# Fitting a minibinder to the ketoreductase domain of GrgA

An exposed strand edge poses a double chemical problem: its backbone needs hydrogen-bond partners, while the greasy side chains around it need shelter from water. The ketoreductase domain of GrgA, a reducing polyketide synthase from Penicillium sp., presents such a site to a 65-residue minibinder. Nothing here rests on measurement, as structures and outcomes alike are computed.

Target sequence: TYLLCGMTGDLGISVCLWMVENGARNVVLTSRNPNISPSVLNYLSHKGATVRPMAVDITNMDSLRSAYNDIKSSMPPVGGVMNAAMVLRDRLFHHLPWEDFAAVLGPKMVGSKNLDELFGNEQLDFFVCFSSTTSIVGSIGQSAYAAANHYMASLVQQRLQRGLAGSVIHIAIL

Starting binder sequence: MTDLERRRLINAERRKLVYKIAQAVADYLYRNAEDYGITRVELEVIEEENEQGDILYIYRIVLSQ

In silico complex, binder last:
Amino acid sequence: TYLLCGMTGDLGISVCLWMVENGARNVVLTSRNPNISPSVLNYLSHKGATVRPMAVDITNMDSLRSAYNDIKSSMPPVGGVMNAAMVLRDRLFHHLPWEDFAAVLGPKMVGSKNLDELFGNEQLDFFVCFSSTTSIVGSIGQSAYAAANHYMASLVQQRLQRGLAGSVIHIAIL
Amino acid sequence: MTDLERRRLINAERRKLVYKIAQAVADYLYRNAEDYGITRVELEVIEEENEQGDILYIYRIVLSQ
Repeated sequence: TYLLCGMTGDLGISVCLWMVENGARNVVLTSRNPNISPSVLNYLSHKGATVRPMAVDITNMDSLRSAYNDIKSSMPPVGGVMNAAMVLRDRLFHHLPWEDFAAVLGPKMVGSKNLDELFGNEQLDFFVCFSSTTSIVGSIGQSAYAAANHYMASLVQQRLQRGLAGSVIHIAIL
Repeated sequence: MTDLERRRLINAERRKLVYKIAQAVADYLYRNAEDYGITRVELEVIEEENEQGDILYIYRIVLSQ
């Protein structure tokens, strides 16, 4: 089973389809309010995979544990994790005011920490954190963004020290 | 084999799968970026080594006009 957090939009569906075409049979797509059309889900199922949308708030550890326990009881073990909760398709190509971006930085760092805690020392084939750069107005926003990037890199580096999977996919818009 | 050498080998093997995932993301972004004037998508791999010798692979997808 592969767990794709914050990936119920077009990017996540595209990655999910690629994974199914490359042999994935069980994929969970999460977001706080998933809205994936039944026709898309049926298409993925006809490819021979179980694709399950789940409503999960990764910044709430109780919500995350509840979803994980459900997955453990009903699906094969989780072999890989992606976290794209910081990357929204509708916002990827738009300039964001710092105030709007700042409101999401703290919660997204908490969500990444919670995912690391949830899986503990479990061996995964991948643990991928997505990050992105949008045009941020103001030098204060750039400094806070740099701090958030350092936090994410540190989290991933600590996983590597434990012998665990960890990597970053960074989307930069110039 | 030291523990560091073992960790590096395991991490390098995992790199192959993650690189393919990054390519799939880049392909998606290229196909879907034209409404925003994006004409170039580049994937680069950046290596950051920590004090313990572990290498973080950063798959940087650069969108440009």

The binder's second strand pairs with the target strand running from Val168 to Leu174. Its first helix covers a hydrophobic surface that includes target Leu11, Trp18, Phe126 and Ile169, and the turn between its strands meets target Gln157 and Gln161.

Each mutant is compared with the reference, the best design so far, beginning with the starting binder. Target residues are always identified as such, and all others belong to the binder.

## The helix face and the paired strand

What is the effect of Ala24Leu with Gln52Asn on binding? Unfavourable: binding is predicted to suffer. Leu24 keeps alanine's contact with target Trp18 and reaches target Val15, but nearby Ile21 loses target Trp18 and Phe126. The shorter Asn52 gives up a hydrogen bond to target Gln161. Crowding on the helix or lost reach in the turn could be responsible.

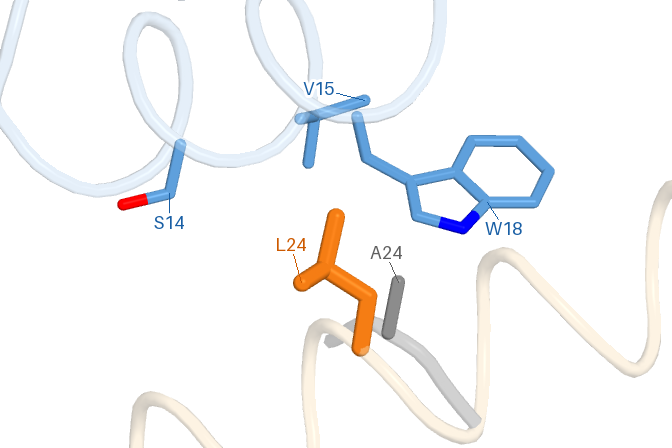
Ala24Leu beside target Ser14, Val15 and Trp18, with the old side chain gray, the new one orange and target residues blue. Throughout, dashed lines are the polar contacts of just the one model drawn; the text follows the consensus of the predictions, so the two can differ.

How do Tyr59His and Ser64Thr affect recognition of the target? Predicted recognition improves slightly, and this mutant becomes the reference. His59 preserves tyrosine's backbone hydrogen bonds with target Val168 and His170 and its contact with target Ile169, while Thr64 loosens against target Leu174. Val18 and Ile21 now also reach target Ile169. A smaller ring at 59 may let the helix settle closer, though neither substitution is tested alone.

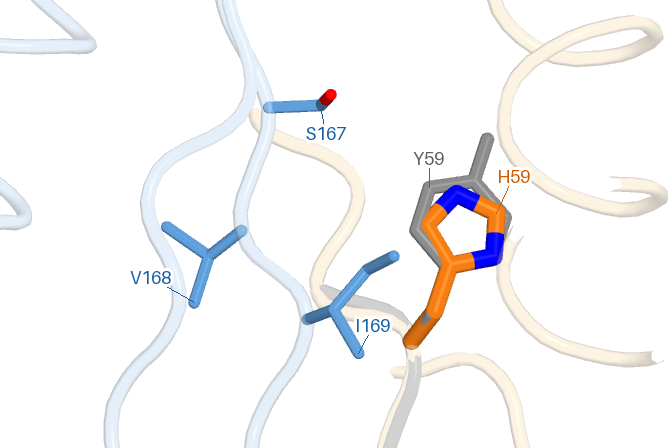
Tyr59His with target Ser167, Val168 and Ile169.

In brief, what is the expected effect of Asn50Gly with Arg60Gln? They are expected to diminish binding. On the first strand, glycine removes the side chain that hydrogen-bonds to target Gln157. On the second, Gln60 stays against target His170 and adds target Ala172. Val18 and Ile21 slip away from target Ile169, so both polar and hydrophobic losses may contribute.

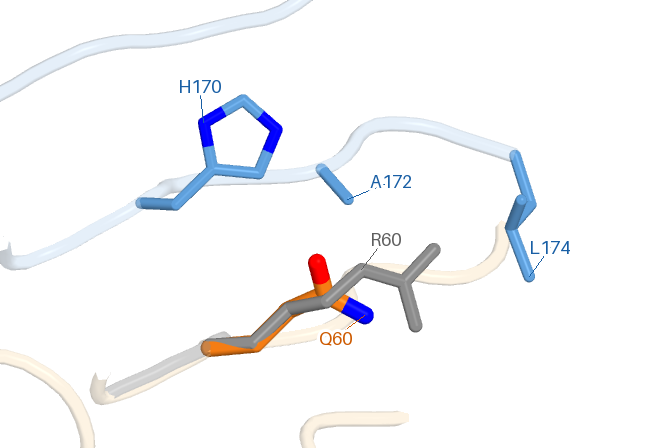
Arg60Gln with target His170, Ala172 and Leu174.

How does the Gln65Tyr mutant bind compared with the reference? It is predicted to bind more weakly. The terminal glutamine only grazes the target, whereas tyrosine lies against target Phe93 and Ile173 and hydrogen-bonds to the backbone of target Phe93 and His94. However, Tyr57 loses its backbone pairing with target Val168. Accommodating the ring at one end of the strand may strain the other.

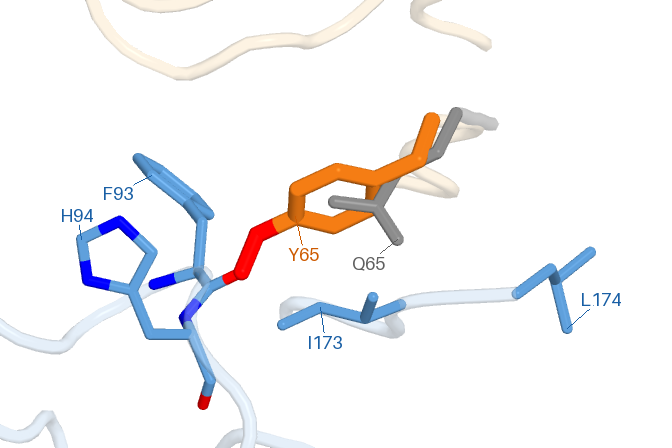
Gln65Tyr with target Phe93, His94, Ile173 and Leu174.

## Around the turn between the strands

How would you describe the impact of Glu48Met with Leu56Ile? Strongly negative, according to the prediction. Leu56 nestles among target Ala153, Val156, Gln157, Leu160, Ser167 and Val168, while Ile56 retains only target Gln157. Met48 loses the backbone hydrogen bond that Glu48 makes to that same glutamine. Isoleucine branches closer to the backbone and may fit this hollow poorly, but its share of the damage is not isolated.

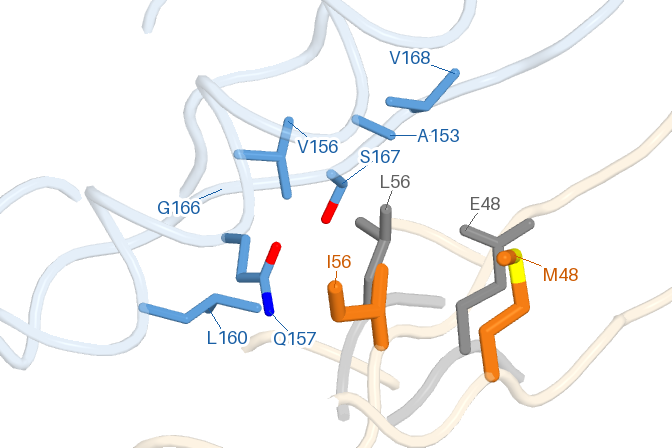
Leu56Ile and Glu48Met with target residues including Ala153, Val156, Gln157 and Leu160.

In what direction, if any, does Asn50Gly alone move binding? Downward, as modelled. The hydrogen bond to target Gln157 disappears, and Arg7 and Arg14 lose their hold on target Gly163. Glycine offers no polar side chain and may make the approach to the turn more flexible. This substitution could therefore account for the earlier decline without any help from Arg60Gln.

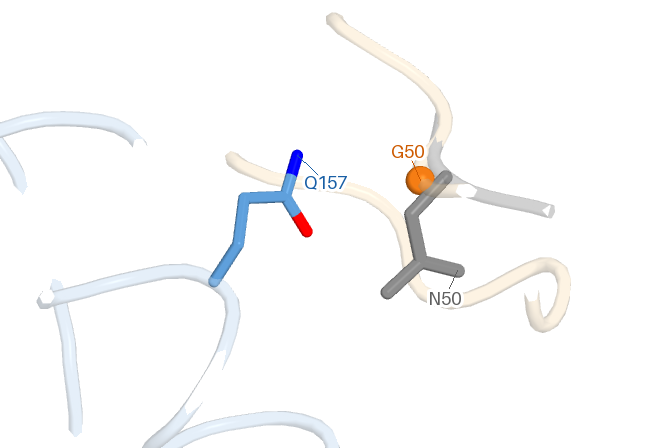
Asn50Gly beside target Gln157.

How would you characterise the effect of Arg15Asn together with Asn50Gly? Favourable: predicted binding improves, and both substitutions enter the reference. Arg15, on the helix, has no lasting target contact, but Asn15 hydrogen-bonds to target Ser167. Gly50 again scarcely meets target Gln157. Because glycine alone is unfavourable, the credit goes to Asn15, whose short amide seems well placed for the serine.

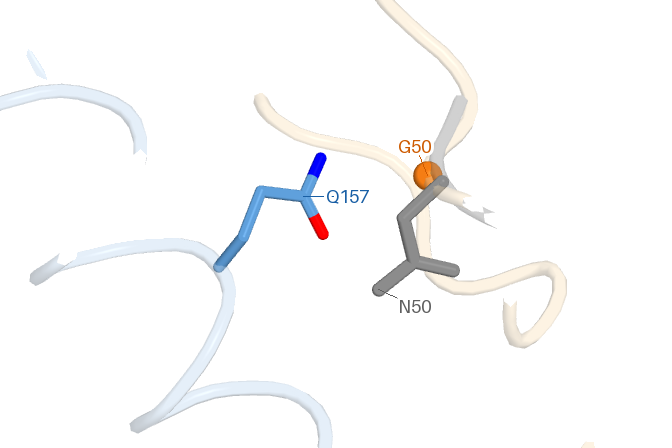
The Asn50Gly substitution in this pair, with target Gln157.

What do Gly50Asp and Arg60Glu do to recognition? It looks essentially the same in the prediction, so the reference stands. Asp50 hydrogen-bonds to target Gln157 and Gln161, and Glu60 takes arginine's place against target His170. Meanwhile, Glu48 loses its backbone bond to target Gln157, and Val25 parts from target Leu11. The gains and losses may cancel.

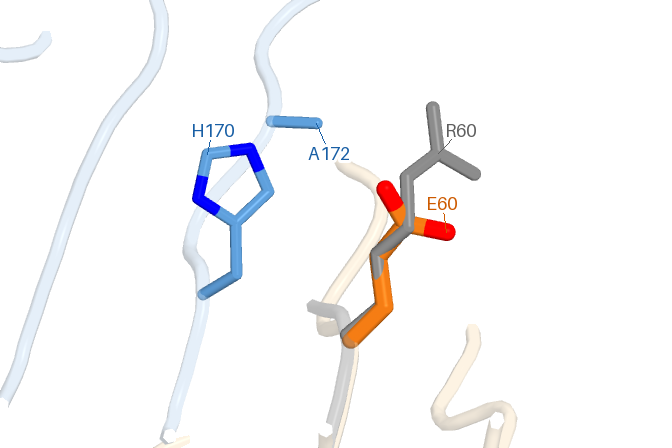
Arg60Glu with target His170 and Ala172.

What should we expect from Asp54Leu with Leu63Tyr? They are expected to diminish binding greatly. In the reference, Asp54 rests against target Leu160 and Gln161, while Leu63 sits against target Ile171 and Ile173 and pairs with the target backbone. The mutant has no reliably predicted placement, so its contacts cannot explain the result. Tyrosine may be too bulky or polar beside those isoleucines, but the change near the turn could also matter.

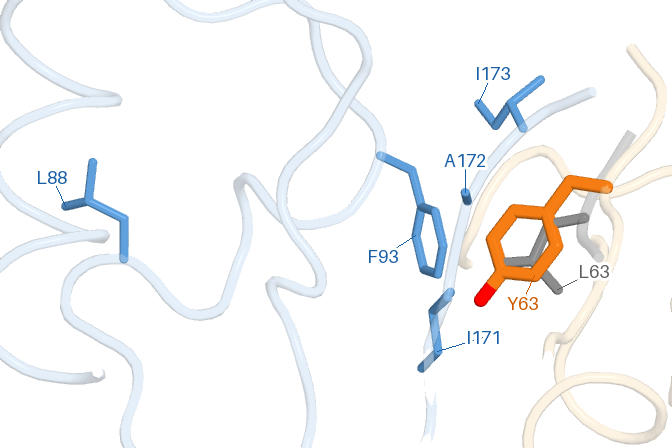
Leu63Tyr with target Leu88, Phe93, Ile171, Ala172 and Ile173.

How does the Gln52Ser mutant compare with the reference? It is predicted to bind about as the reference does and is not kept. Serine, like glutamine here, touches target Gln161 from the turn. A long side chain therefore seems unnecessary at 52 in this background, which cautions against blaming the earlier Gln52Asn mutant's decline on length alone.

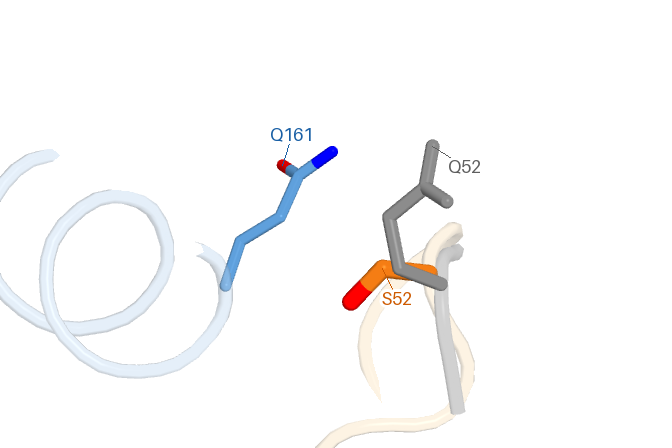
Gln52Ser beside target Gln161.

## The strand's far end and the neighbouring helix

What impact does Thr64Gln have on predicted binding? Negligible, most likely. Threonine and glutamine both merely brush target Leu174, so the longer amide apparently finds no useful partner. A new hydrogen bond elsewhere, from Tyr36 to target Arg89, brings no evident benefit, and Thr64 stays.

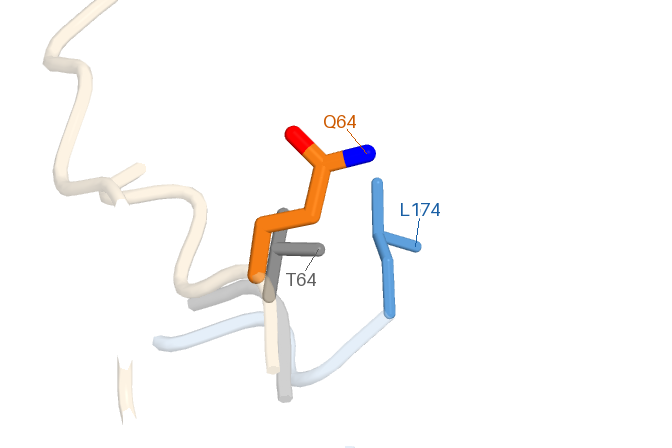
Thr64Gln beside target Leu174.

Which way, if any, do Arg60Glu and Gln65Arg move binding? Neither way: computed binding stays put. Glu60 maintains the contact with target His170. Arg65 exchanges glutamine's backbone pairing with target Leu174 for contact with target Phe93 and a hydrogen bond to its backbone. This looks like an even trade, and neither substitution is retained.

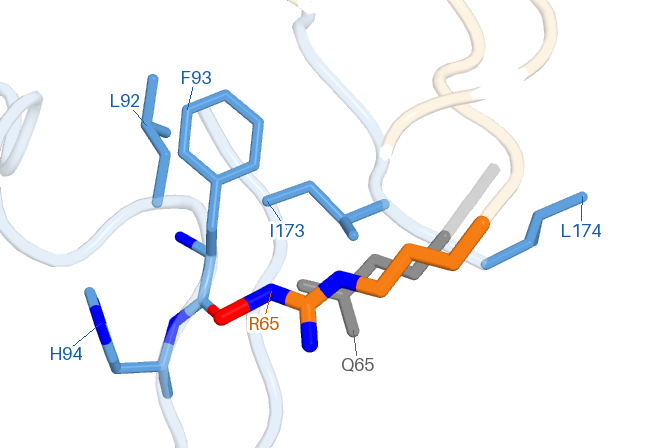
Gln65Arg with target Leu92, Phe93, His94, Ile173 and Leu174.

What is the effect of Arg14Asn with Tyr57Phe? Mildly unfavourable: predicted binding suffers slightly. Arg14 reaches from the helix to hydrogen-bond with target Gln123 and the backbone of target Leu124, but asparagine hardly reaches that loop. Phe57 preserves the backbone pairing with target Val168. The shortened side chain at 14 is the likelier cause, although the two changes are not separated.

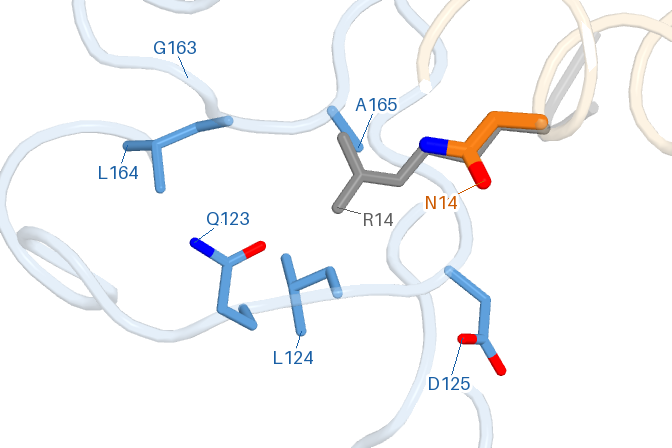
Arg14Asn with target residues including Gln123, Leu124, Asp125 and Ala165.

How well does the binder recognise the target with Ala22Trp and Ile61Lys? Predicted recognition suffers severely. In the reference, Ala22 fits against target Ile169, and Ile61 touches target Ile171 while pairing with the backbone of target His170 and Ala172. No trustworthy bound arrangement emerges for the mutant. A large ring in a tight space or a charge in a greasy one could each disrupt the interface.

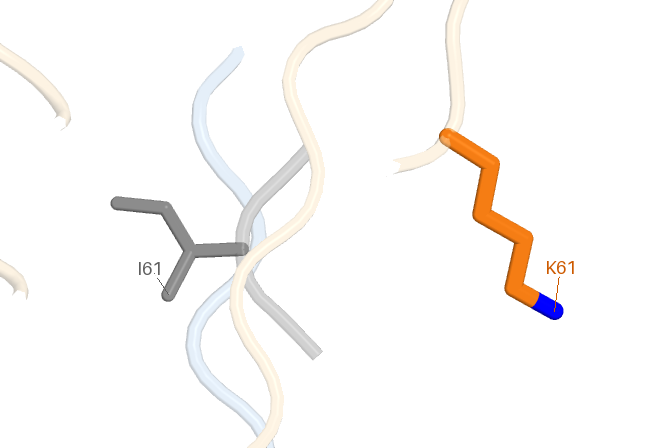
Ile61Lys, with the old binder laid onto the new pose.

Briefly, what is expected of Arg60Glu by itself? It is expected to have no appreciable effect, so Arg60 stays. Either side chain lies against target His170, and new hydrogen bonds from Tyr28 and Tyr36 to target Arg89 yield no net gain. Charge seems unimportant at 60, which suggests that its earlier partners, Gly50Asp and Gln65Arg, are also close to neutral.

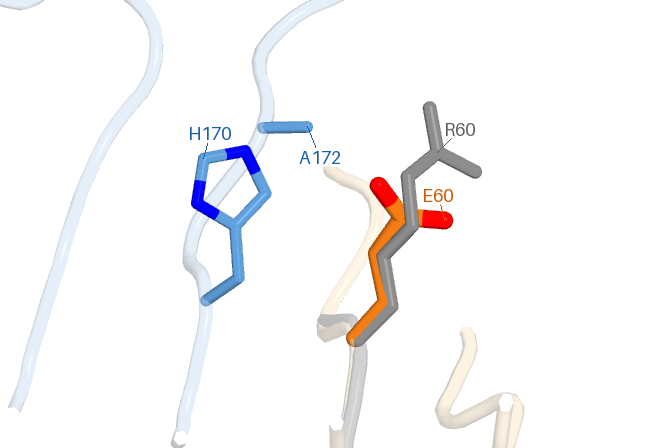
The single Arg60Glu substitution with target His170 and Ala172.

How does the Leu29Phe mutant bind relative to the reference? It is predicted to bind more tightly and becomes the new reference. Both side chains extend from the helix to target Ile171, so the contact partners alone do not explain the gain. The broader aromatic ring may cover this hydrophobic patch more completely.

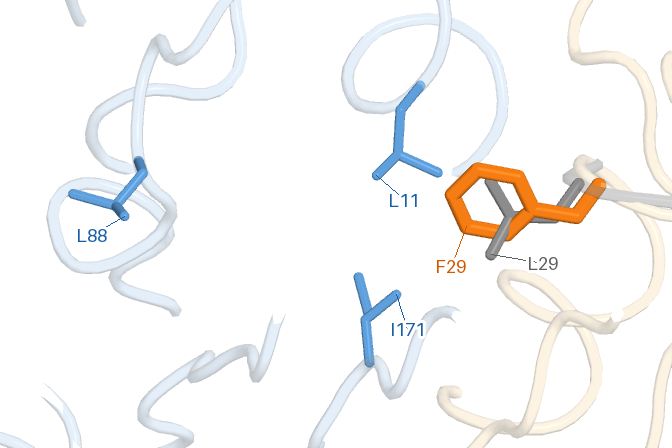
Leu29Phe with target Leu11, Leu88 and Ile171.

How would you describe the impact of Thr64Ile with Gln65Val on predicted binding? Slightly negative, most likely. Ile64 engages target Leu174 as little as threonine does. Val65 keeps the backbone pairing with that leucine and the contact with target Phe93, but loses target Ile173, which glutamine touches in this reference. Valine's shorter reach may matter, though Ile64 could contribute.

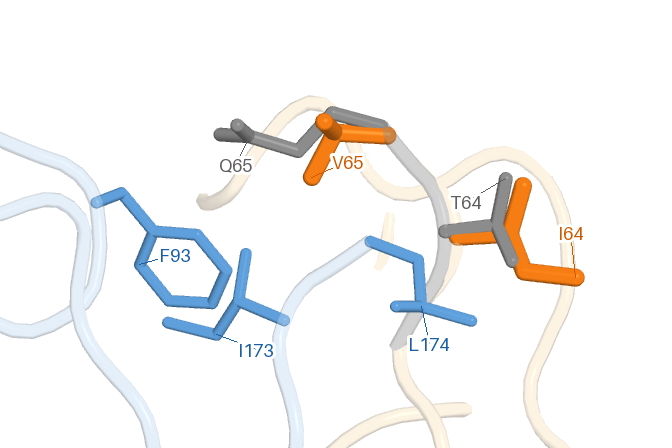
Gln65Val and Thr64Ile with target Phe93, Ile173 and Leu174.

In what direction, if any, do Lys20Leu and Gln65Arg shift binding? Modelled binding stays where it is, and the reference is unchanged. Leu20 leans on target Trp18 as lysine does, perhaps because either offers the ring a hydrocarbon surface. Arg65 keeps its backbone pairing and adds hydrogen bonds to target Ser135 and the backbone of target Phe93. At a chain end, such bonds may only just repay the cost of ordering a flexible side chain.

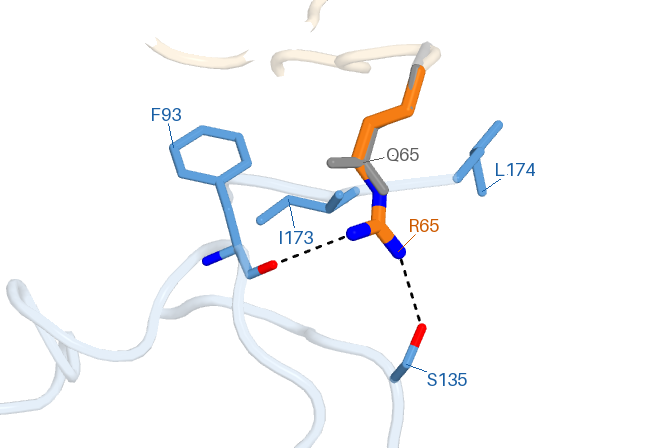
Gln65Arg with target Phe93, Ser135, Ile173 and Leu174.

How would you characterise the effect of Thr64Val? Neutral: predicted binding is essentially unaltered, and threonine remains. Valine replaces a hydroxyl with a methyl group while keeping the branched shape, and it too only skims target Leu174. Polarity appears to matter little at a position so weakly engaged.

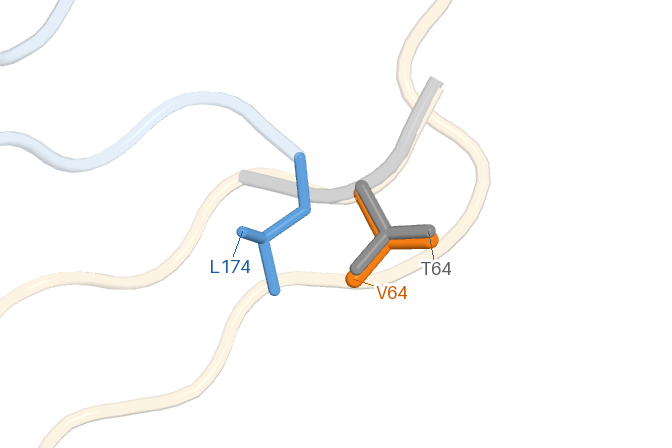
Thr64Val beside target Leu174.

## The interface as a whole

The best design in the series carries Arg15Asn, Leu29Phe, Asn50Gly, Tyr59His and Ser64Thr. It is predicted to bind far better than the starting binder, and its interface is modelled with confidence.

Its sequence is: MTDLERRRLINAERNKLVYKIAQAVADYFYRNAEDYGITRVELEVIEEEGEQGDILYIHRIVLTQ

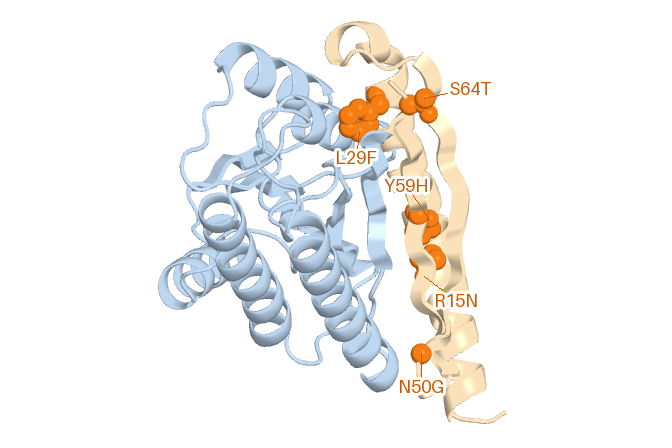
The whole final complex, with the target pale blue, the binder pale orange and side chains that differ from the start shown as orange spheres.

The predictions favour a continuous strand whose backbone at 57, 59, 61, 63 and 65 pairs with target Val168, His170, Ala172 and Leu174. Along it, they favour keeping the aliphatic side chains of Leu56, Ile61 and Leu63, and histidine sits comfortably at 59.

On the helix, they favour a hydrophobic face built from Leu17, Val18, Ile21, Val25 and Tyr28, with small residues at 22 and 24 and phenylalanine at 29 over target Ile171. Polar groups seem to help where their length matches a partner, as with the long Arg14 at target Gln123 and the short Asn15 at target Ser167. Gly50 is carried along with Asn15, and asparagine is preferred at 50 when that change is tested alone. Positions 20, 52, 60 and 64 accept some variation with little predicted gain.

The predictions argue against tyrosine at 65, despite its added contacts. Their strongest warnings come from paired substitutions, so they cannot be pinned on single residues, but they point toward avoiding altered branching at 56, bulky rings at 22 or 63, and a charge at 61.